A nanobody on an acid-rich face of a DUF6265 protein

The target is a DUF6265 domain-containing protein from Sphingomonadales, and the binder is a nanobody of 126 residues. Both chains are numbered sequentially as shown, not by an antibody scheme.

Target sequence: MGALLVLATGAALALAGDTATLPDWMAGCWVSETEGEWVEECWTPARGGIMLGTNRTGKRSGGESPAGWEMMQIGPVHPDAEPAVRGLAFRASLRGSPWTAFERVAGTAPGVTFLNTGHDYPQRIHYWREGELLKAEVSLADGSESMKWTFRKAE

Starting design: DVQLVESGGGLVQAGGSLRLSCAASGFTFSKYFMYWGRQAPGKGREWVSGILLSNSNTAYASSVKGRFTISRDNAKNTLYLQMNNLKPEDTALYYCVKAMLGKFVTFKDEDWFDYWGQGTQVTVSS

A model of the two together, with the target as the first chain:
């Protein structure tokens, strides 16, 4: 009865399904601001095996150029495969350009890491949480040329 | 205020060399990708070369690869372009470019270019 019954509660089973493989903890809208430049990134909650994202960047000054933007998707590499081998990919389109895919790789660091060693930059994308913050890092595959963002939840 | 001040241009014979410099101020230089661009007479702006945050990661337009070398000195907030074996078709206004911070900025994504310097003229005589 004891610990096994407690561990089998609905919370554990719900988290083991689709949401356990998708980084649902990235859901929401997030904002970072540095040196008069702002970045906004939004993700839908995990649903139907995918998450959809947007990113916008611009300057706080009143005479702004059009914002930079991209669309993103996190979902299975092989959606028709058996669940154990479907994989997970991060896909991005910069201003409507052809989509680039980064496949999830295993790691010991908290969060989720996606890799594409065939892309010029970035090759590595890493997301994690630190308390209420969302953290993002992009780099080359070996971690060099690292750029980082610290995002706060948007109101 | 962001300032990018290019220098080192001039008149040179084909086969010669020049070294361009770009003095940067008004932002944290070491945190931004930097580029060189050029505009030849009667032509649009052309990406020439880009550099990430270190000298280990650079890219070049096919027309200049093997002849031009981009570099940066983050301690001096300065970007360089060493141009060797110059050709008449290299004649252009050369300008230093600062990108905005963006998560998926590429070497050639001109839509992320934030600020352009005024340029330095390079003229290559045949």
């Amino acid at each position: 009865m004891g610990a096994l019954l407690v561990l089998a509660t609905g919370a554990a089973l719900a988290l083991a399904g689709d949401t356990a493989t998708l980084p649902d903890w990235m859901a929401g809208c997030w904002v970072s601001e540095t040196e008069g430049e702002w970045v906004e990134e939004c993700w839908t909650p995990a649903r139907g095996g995918i998450m959809l994202g947007t990113n916008r960047t611009g300057k706080r000054s009143g005479g702004e150029s059009p914002a930079g933007w991209e669309m993103m998707q996190i979902g299975p590499v092989h959606p028709d495969a058996e669940p154990a081998v479907r994989g997970l990919a991060f896909r991005a389109s910069l201003r409507g350009s052809p989509w680039t895919a980064f496949e999830r790789v295993a790691g010991t660091a908290p969060g989720v890491t996606f890799l594409n060693t065939g892309h010029d930059y970035p090759q590595r994308i890493h997301y994690w949480r630190e308390g209420e913050l969302l953290k993002a890092e992009v780099s080359l595959a070996d971690g060099s040329e690292s750029m980082k963002w610290t995002f706060r939840k948007a109101e | 205020d962001v300032q990018l001040v290019e220098s080192g241009g001039g008149l040179v014979q084909a086969g010669g060399s020049l070294r361009l410099s770009c003095a940067a101020s008004g932002f944290t230089f070491s945190k931004y990708f930097m580029y060189w661009g050029r505009q030849a007479p009667g032509k649009g702006r052309e990406w020439v070369s880009g550099i990430l945050l270190s000298n280990s990661n650079t890219a070049y337009a096919s027309s200049v690869k093997g002849r031009f070398t981009i570099s940066r000195d983050n301690a001096k907030n300065t970007l360089y372009l060493q141009m060797n074996n110059l050709k008449p078709e290299d004649t252009a206004l050369y300008y230093c470019v600062k990108a905005m911070l963006g998560k998926f900025v590429t070497f050639k994504d001109e839509d992320w270019f934030d600020y352009w310097g005024q340029g330095t003229q390079v003229t290559v005589s045949s």

The starting design meets the target with all three CDRs. In CDR1, Thr28 hydrogen-bonds to the target's Glu35, Tyr32 lies against Glu37, and Phe33 rests on Tyr121 and Met147. In CDR2, Leu52 covers Tyr121 and Glu145, while Leu53, Ser54 and Asn57 all hydrogen-bond to Glu145. The long CDR3 does most of the work: Lys98 forms a salt bridge with Glu37, Lys103 forms salt bridges with Glu41 and Glu70, and Phe104 sits among Glu70, Phe90, Pro122 and Ile125. Much of this surface is acidic, with oily and aromatic patches between the charges. These structures and verdicts on binding are computed, not measured.

Trial 1 makes one mutation, Leu52 to Asn in CDR2. Predicted binding is reduced by a wide margin, and the starting design remains the running best. Leu52 packs against the target's Tyr121 and Glu145, and Asn52 still touches both. Nearby, however, Asn57 loses its contacts with Glu145, and Phe107 in CDR3 comes away from Asp120. A likely reason is that polar Asn is a poorer partner than oily Leu for the ring of Tyr121.

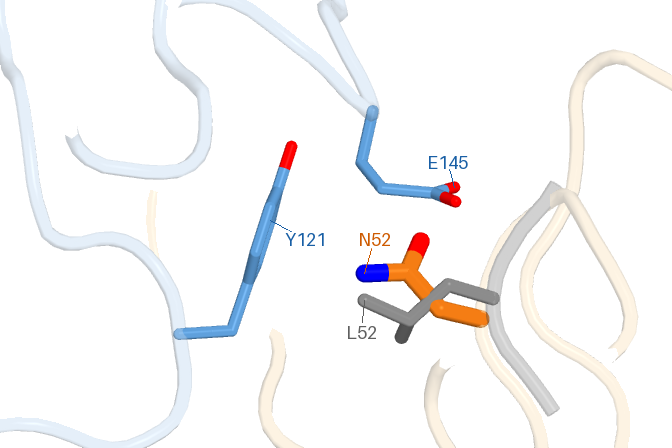
Leu52 to Asn, with the old side chain in gray, the new one in orange and the target's Tyr121 and Glu145 in blue. These views use one predicted model apiece and draw its polar contacts as dashes; the description keeps to bonds found in a majority of the models.

Trial 2 makes two mutations in CDR3, Trp112 to Tyr and Asp114 to Thr. The pair is predicted to bind better than the starting design and becomes the running best. Trp112 has no lasting contact with the target, whereas Tyr112 packs on Arg95. Asp114 forms a salt bridge with the target's Lys59 but also lies close to Glu37, which carries the same negative charge; Thr114 only grazes Lys59. Relief of that repulsion may contribute, though the two mutations are not separated here.

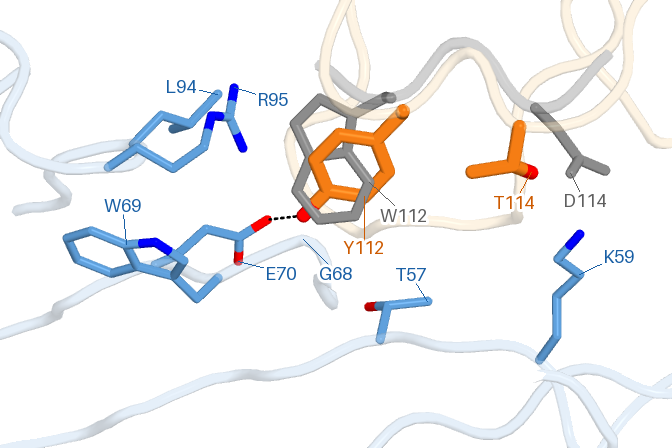
Trp112 to Tyr and Asp114 to Thr, near the target's Lys59, Gly68, Trp69, Leu94 and Arg95.

Trial 3 makes one mutation, Leu101 to Arg in CDR3. It is predicted to strengthen binding, and the running best now carries Arg101. Leu101 hydrogen-bonds to the target's Glu37 through its own backbone and packs on Met147. Arg101 keeps both contacts, and its side chain adds a hydrogen bond to the backbone of Lys148. The gain probably reflects this extra polar reach, in a neighborhood where a positive charge also suits Glu37.

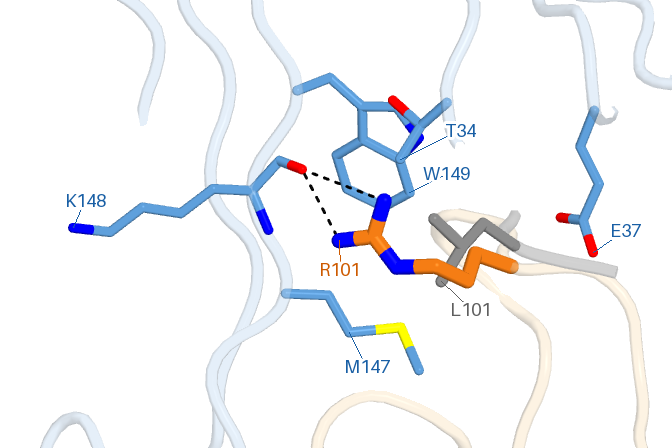
Leu101 to Arg, beside the target's Glu37, Met147, Lys148 and Trp149.

Trial 4 makes two mutations, Tyr32 to Val in CDR1 and Arg101 to Trp in CDR3. Predicted binding is reduced, so the running best keeps Tyr32 and Arg101. Val32 has no hydrogen bond to offer and loses the one Tyr32 makes to the target's Glu35. Trp101 packs on Thr34 and Glu37 but gives up Met147 and the bond to the backbone of Lys148. Lys103 also loses its salt bridge with Glu41. The lost polar contacts plausibly outweigh the new aromatic surface, but the share of each mutation is unknown.

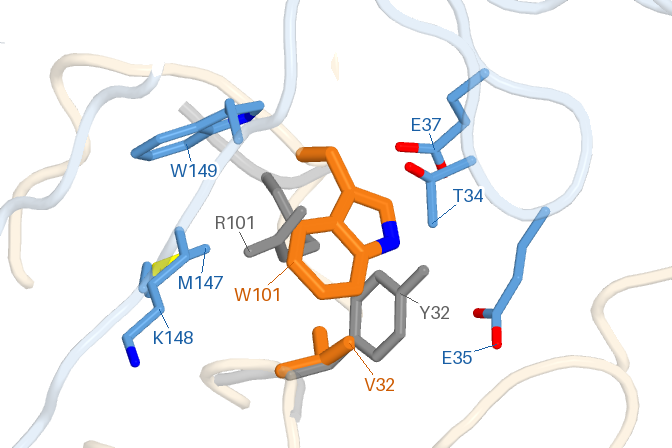
Tyr32 to Val and Arg101 to Trp, near the target's Thr34, Glu35, Glu37, Met147 and Lys148.

Trial 5 makes one mutation, Asn57 to Ser in CDR2. Predicted binding is essentially unchanged, and the running best keeps Asn57. Both residues hydrogen-bond to the target's Glu145 and pack against it. Ser is smaller but still polar, which is probably enough for this contact.

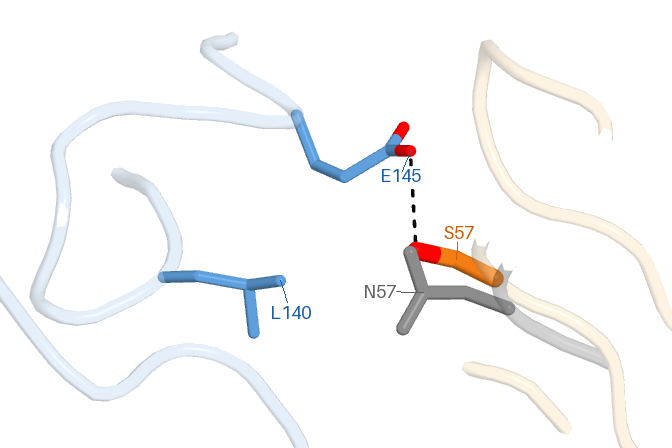
Asn57 to Ser, facing the target's Glu145, with Leu140 nearby.

Trial 6 makes two mutations in CDR3, Lys98 to Arg and Arg101 to His. Together they are predicted to bind worse than the running best, which stays as it is. Arg98 keeps the salt bridge with the target's Glu37 and adds a hydrogen bond to the backbone of Glu35. His101 keeps the backbone bond to Glu37 and the packing on Met147, but not the side-chain bond to the backbone of Lys148. The shorter reach of His may be part of the cause, although the pairing leaves this open.

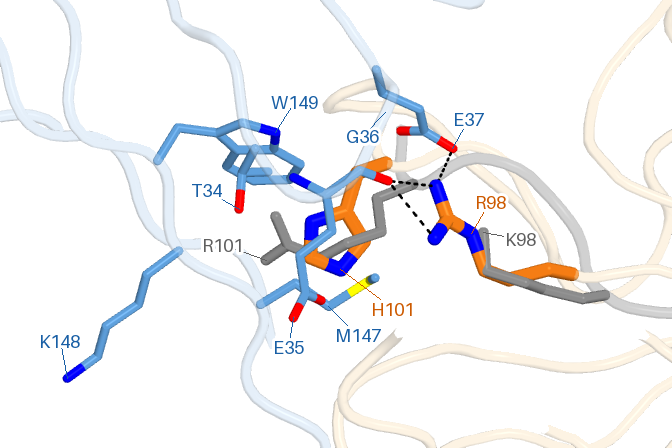
Lys98 to Arg and Arg101 to His, near the target's Glu35, Glu37, Met147 and Lys148.

Trial 7 makes two mutations in CDR3, Thr106 to Gly and Asp111 to Gly. Predicted binding is improved, and both glycines enter the running best. Thr106 makes only slight contact with the target's Asp120 and Tyr121, and Gly106 only brushes Tyr121. Asp111 forms a salt bridge with Arg95, which Gly111 cannot do. Phe107 gains packing on Tyr121, but that is a modest return for a lost salt bridge, and the contacts do not really explain the gain.

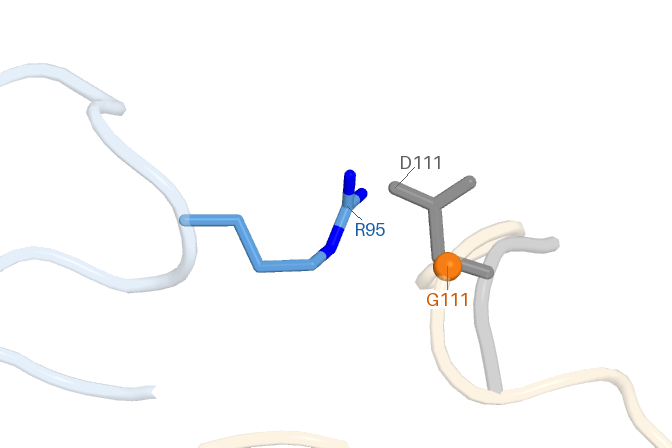
Asp111 to Gly, opposite the target's Arg95.

Trial 8 makes two mutations in CDR3, Met100 to Tyr and Gly102 to Leu. The outcome is no clear change in predicted binding, and the running best keeps Met100 and Gly102. Met100 packs on the target's Glu37, Thr57 and Gly58; Tyr100 holds these and spreads to Lys59, Ala67 and Gly68. Leu102 adds packing on Gly68 and Glu70. Meanwhile Lys103 loses its salt bridge with Glu70 and Arg101 its packing on Trp149, so the added bulk may be offset by these losses.

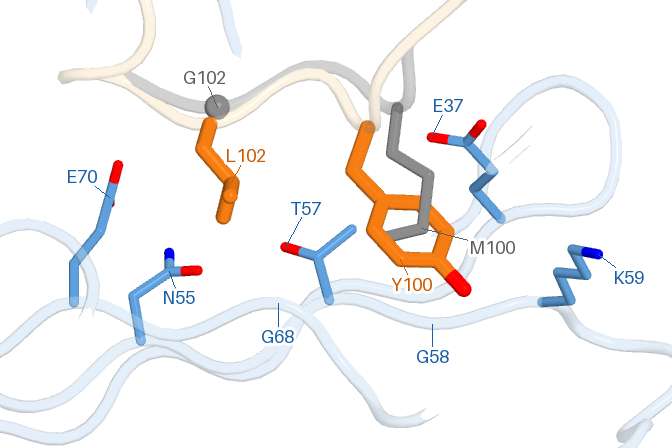
Met100 to Tyr and Gly102 to Leu, over the target's Glu37, Thr57, Gly58, Lys59, Gly68 and Glu70.

Trial 9 makes two mutations, Leu53 to Ile in CDR2 and Arg101 to Ser in CDR3. The pair is predicted to weaken binding, and the running best does not change. Ile53 reproduces the contacts of Leu53 with the target's Glu145. Ser101 keeps only the backbone bond to Glu37, losing Met147, Trp149 and the backbone of Lys148. The small, uncharged Ser is the more likely source of the loss, though the trial does not isolate it.

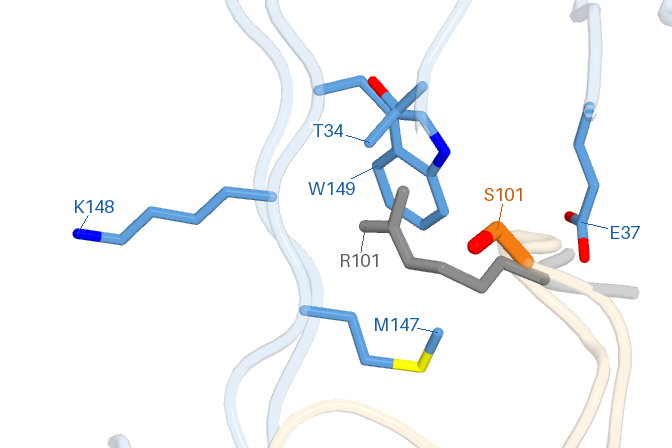
Arg101 to Ser, near the target's Glu37, Met147, Lys148 and Trp149.

Trial 10 makes two mutations in CDR3, Gly111 to Tyr and Tyr115 to Trp. Predicted binding is about the same, and the running best keeps Gly111 and Tyr115. Tyr111 packs on the target's Arg95, which Gly111 hardly meets, but Tyr112 loses its own packing there. Trp115 rests on Lys59 just as Tyr115 does. One aromatic ring seems simply to replace another at Arg95.

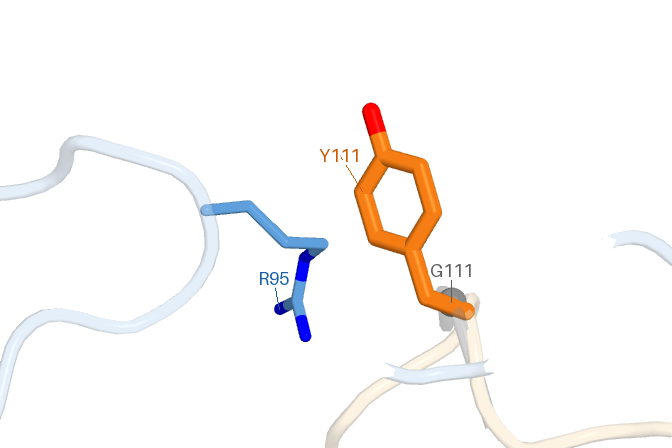
Gly111 to Tyr, against the target's Arg95.

Trial 11 makes two mutations in CDR3, Lys103 to Pro and Phe107 to Leu. Predicted binding is reduced, and the running best is retained. Lys103 forms salt bridges with the target's Glu41 and Glu70 and packs on Val138 and Trp149. Pro103 touches Asn55 and Trp149 but has no charge for the two acids. Leu107 barely reaches Asp120 and loses Tyr121. The missing positive charge is a probable factor, with the smaller residue at 107 a possible second.

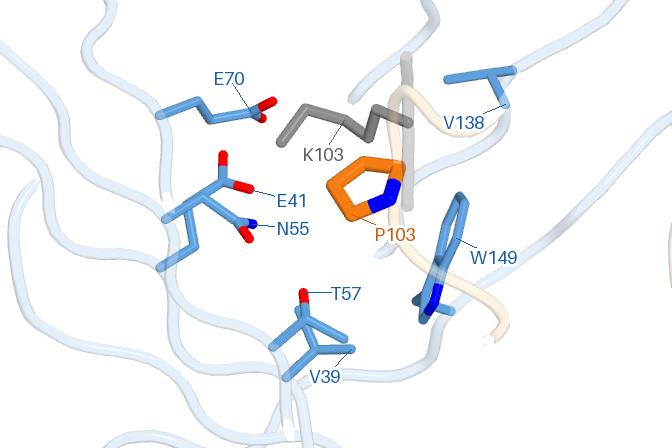
Lys103 to Pro, among the target's Glu41, Asn55, Glu70, Val138 and Trp149.

Trial 12 makes two mutations in CDR3, Gly106 to Tyr and Tyr115 to Phe. The double mutant is predicted to bind worse, and the running best keeps Gly106 and Tyr115. Tyr106 now packs on the target's Tyr121, but Phe107 loses its place on the same residue. Phe115 gives up the contact of Tyr115 with Lys59. Crowding around Tyr121 by the large new side chain is one possible reason.

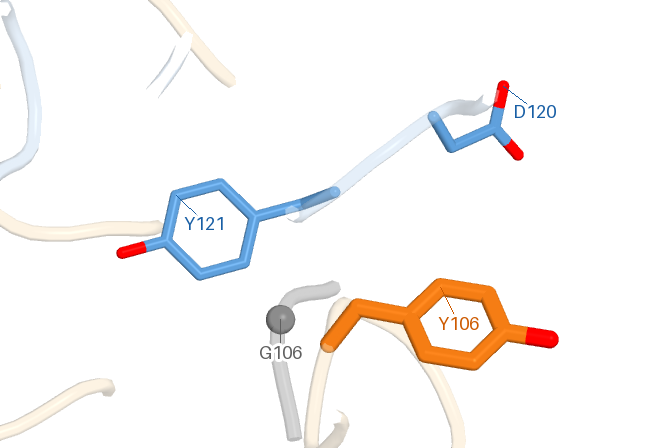
Gly106 to Tyr, near the target's Asp120 and Tyr121.

Trial 13 makes one mutation, Asp109 to Asn in CDR3. Predicted binding is unchanged, and the running best keeps Asp109. Neither residue has a lasting contact with the target, so removing the charge here probably matters little to the interface.

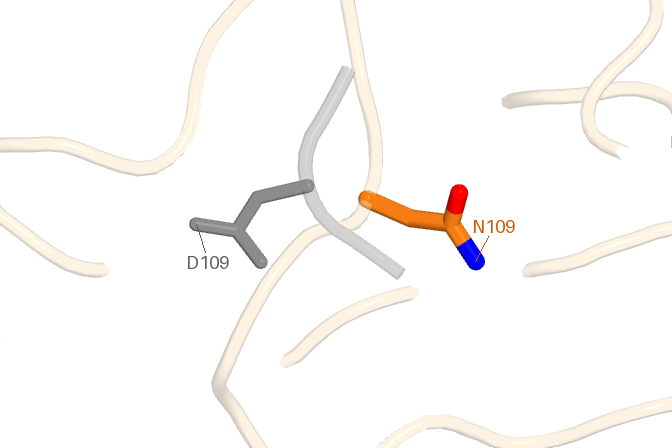
Asp109 to Asn, with the old binder laid onto the new pose and no target residue close enough to be drawn.

Trial 14 makes two mutations in CDR3, Phe104 to Val and Tyr115 to Val. Predicted binding falls by a wide margin, and the running best stands. Phe104 packs on six target residues: Glu70, Phe90, Ala92, Phe102, Pro122 and Ile125. Val104 packs only on Glu70, adding a backbone hydrogen bond to it. Val115 barely meets Lys59. Val is probably too small to replace the ring of Phe104, although the two mutations arrive together.

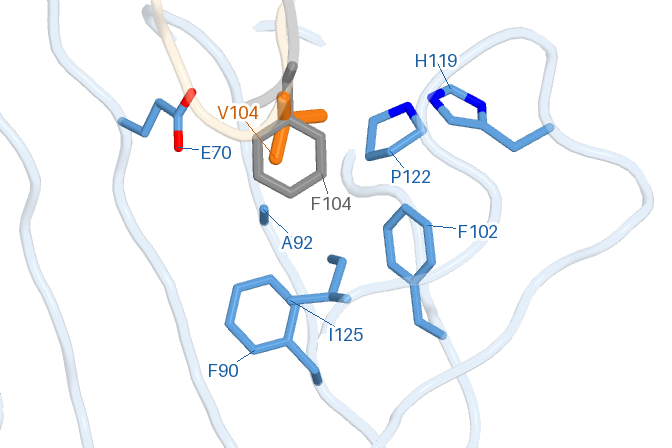
Phe104 to Val, among the target's Glu70, Phe90, Ala92, Phe102, Pro122 and Ile125.

Trial 15 makes two mutations, Ser54 to Lys in CDR2 and Tyr115 to Lys in CDR3. The change leaves predicted binding about where it was, and the running best is kept. Ser54 hydrogen-bonds to the target's Glu145 through both backbone and side chain. Lys54 keeps the backbone bond and packs on Glu145, but no salt bridge appears. Lys115 loses Lys59, a residue of like charge.

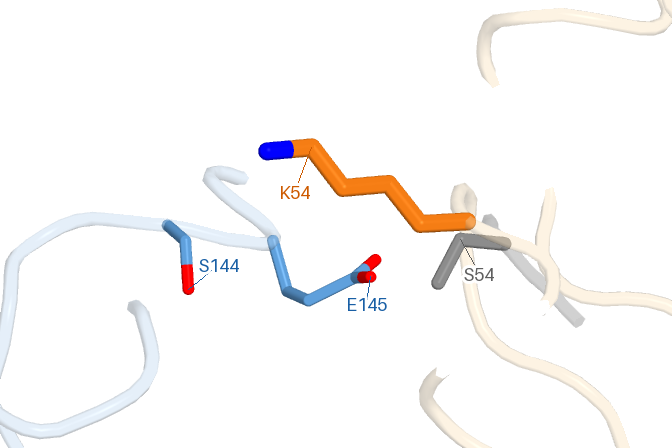
Ser54 to Lys, beside the target's Glu145 and Ser144.

Trial 16 makes two mutations, Leu52 to Met in CDR2 and Thr114 to Tyr in CDR3. Predicted binding is reduced, and the running best keeps Leu52 and Thr114. Met52 holds the target's Tyr121 and Glu145 and adds Leu140, while Tyr114 only skims Lys59. Ser54 loses its backbone bond to Glu145, and Lys103 its packing on Val138. The contacts do not show which mutation is responsible.

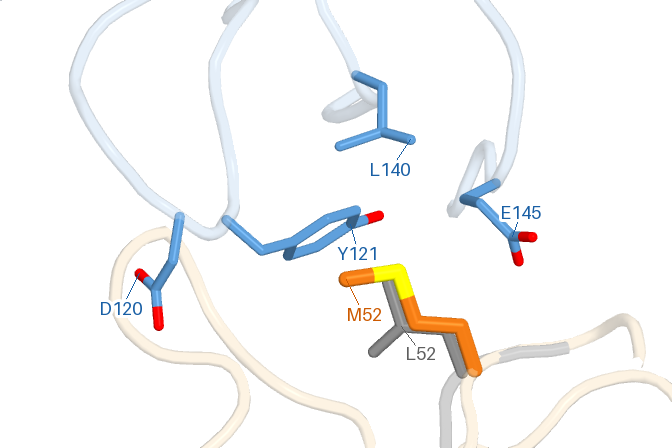
Leu52 to Met, near the target's Tyr121, Leu140 and Glu145.

Trial 17 makes one mutation, Tyr115 to Leu in CDR3. It is predicted to bind about as well as the running best, which keeps Tyr115. Leu115 loses the packing on the target's Lys59, and Arg101 loses Trp149. The contact with Lys59 therefore seems to contribute little.

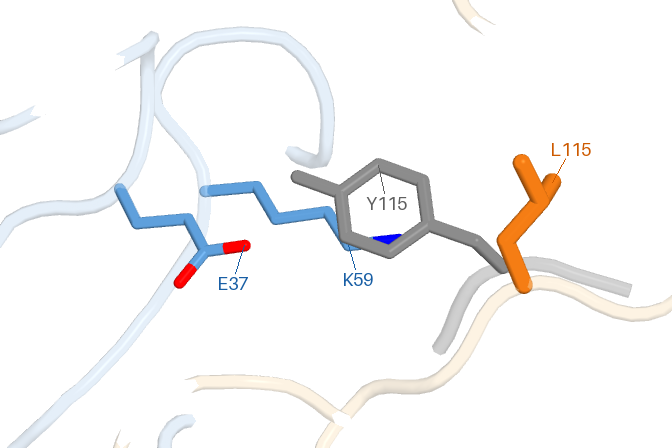
Tyr115 to Leu, near the target's Glu37 and Lys59.

Trial 18 makes two mutations in CDR2, Leu52 to Ile and Leu53 to Phe. Together they are predicted to weaken binding, and the running best is again unchanged. Ile52 keeps the target's Tyr121 and Glu145. Phe53 gains Met147 but loses the backbone bond to Glu145, and Asn57 loses both its contacts with Glu145. The weakened hold on that acid may explain the result, but neither mutation can be blamed alone.

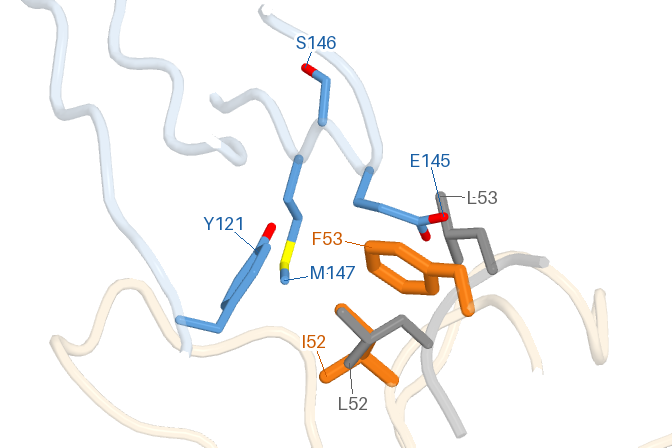
Leu52 to Ile and Leu53 to Phe, near the target's Tyr121, Glu145, Ser146 and Met147.

The overall best is the design from trial 7. It differs from the starting design by Leu101 to Arg, Thr106 to Gly, Asp111 to Gly, Trp112 to Tyr and Asp114 to Thr, and is predicted to bind far better.

Final design: DVQLVESGGGLVQAGGSLRLSCAASGFTFSKYFMYWGRQAPGKGREWVSGILLSNSNTAYASSVKGRFTISRDNAKNTLYLQMNNLKPEDTALYYCVKAMRGKFVGFKDEGYFTYWGQGTQVTVSS

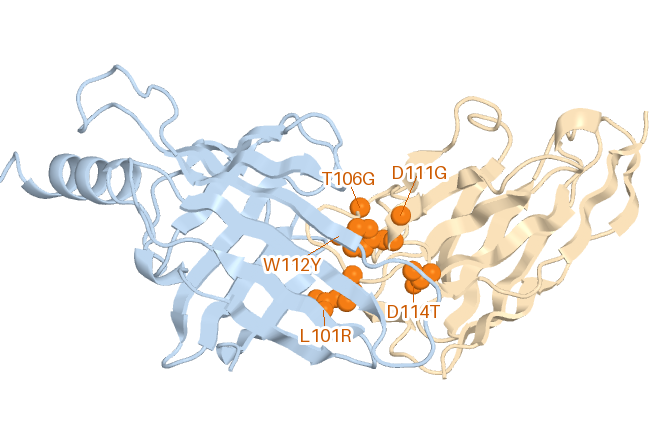
The whole final complex, with the target in pale blue, the binder in pale orange and the side chains that differ from the start as orange spheres.

What this target wants, as far as the predictions go, is positive charge for its acids and well-fitted oily or aromatic side chains between them. At 101 they favor Arg: it improves on Leu by itself, while Trp, His and Ser each do worse, always beside a second mutation. At 103 they favor Lys, which answers Glu41 and Glu70, and at 98 a positive residue facing Glu37. Phe104 looks like the main oily anchor. Its loss to Val comes with a change at 115, but position 115 accepts Leu alone without a change in predicted binding, which points toward 104.

In CDR2, the predictions favor Leu at 52 and advise against polar Asn there; Met and Ile also fare worse, though only in pairs. The contacts around Glu145 call for small polar side chains, and Ser serves as well as Asn at 57. Tyr32 and Leu53 are best kept, on less certain evidence.

Other positions are more forgiving. Position 109 accepts Asn, and 115 accepts several residues. At 106 the evidence leans toward Gly over bulky Tyr, and at 114 toward Thr over Asp or Tyr, but every one of those comparisons includes a second mutation. It seems wise to avoid negative charge near Glu37. A salt bridge is no guarantee of value either: the one between Asp111 and Arg95 disappears in a pair that is predicted to bind better.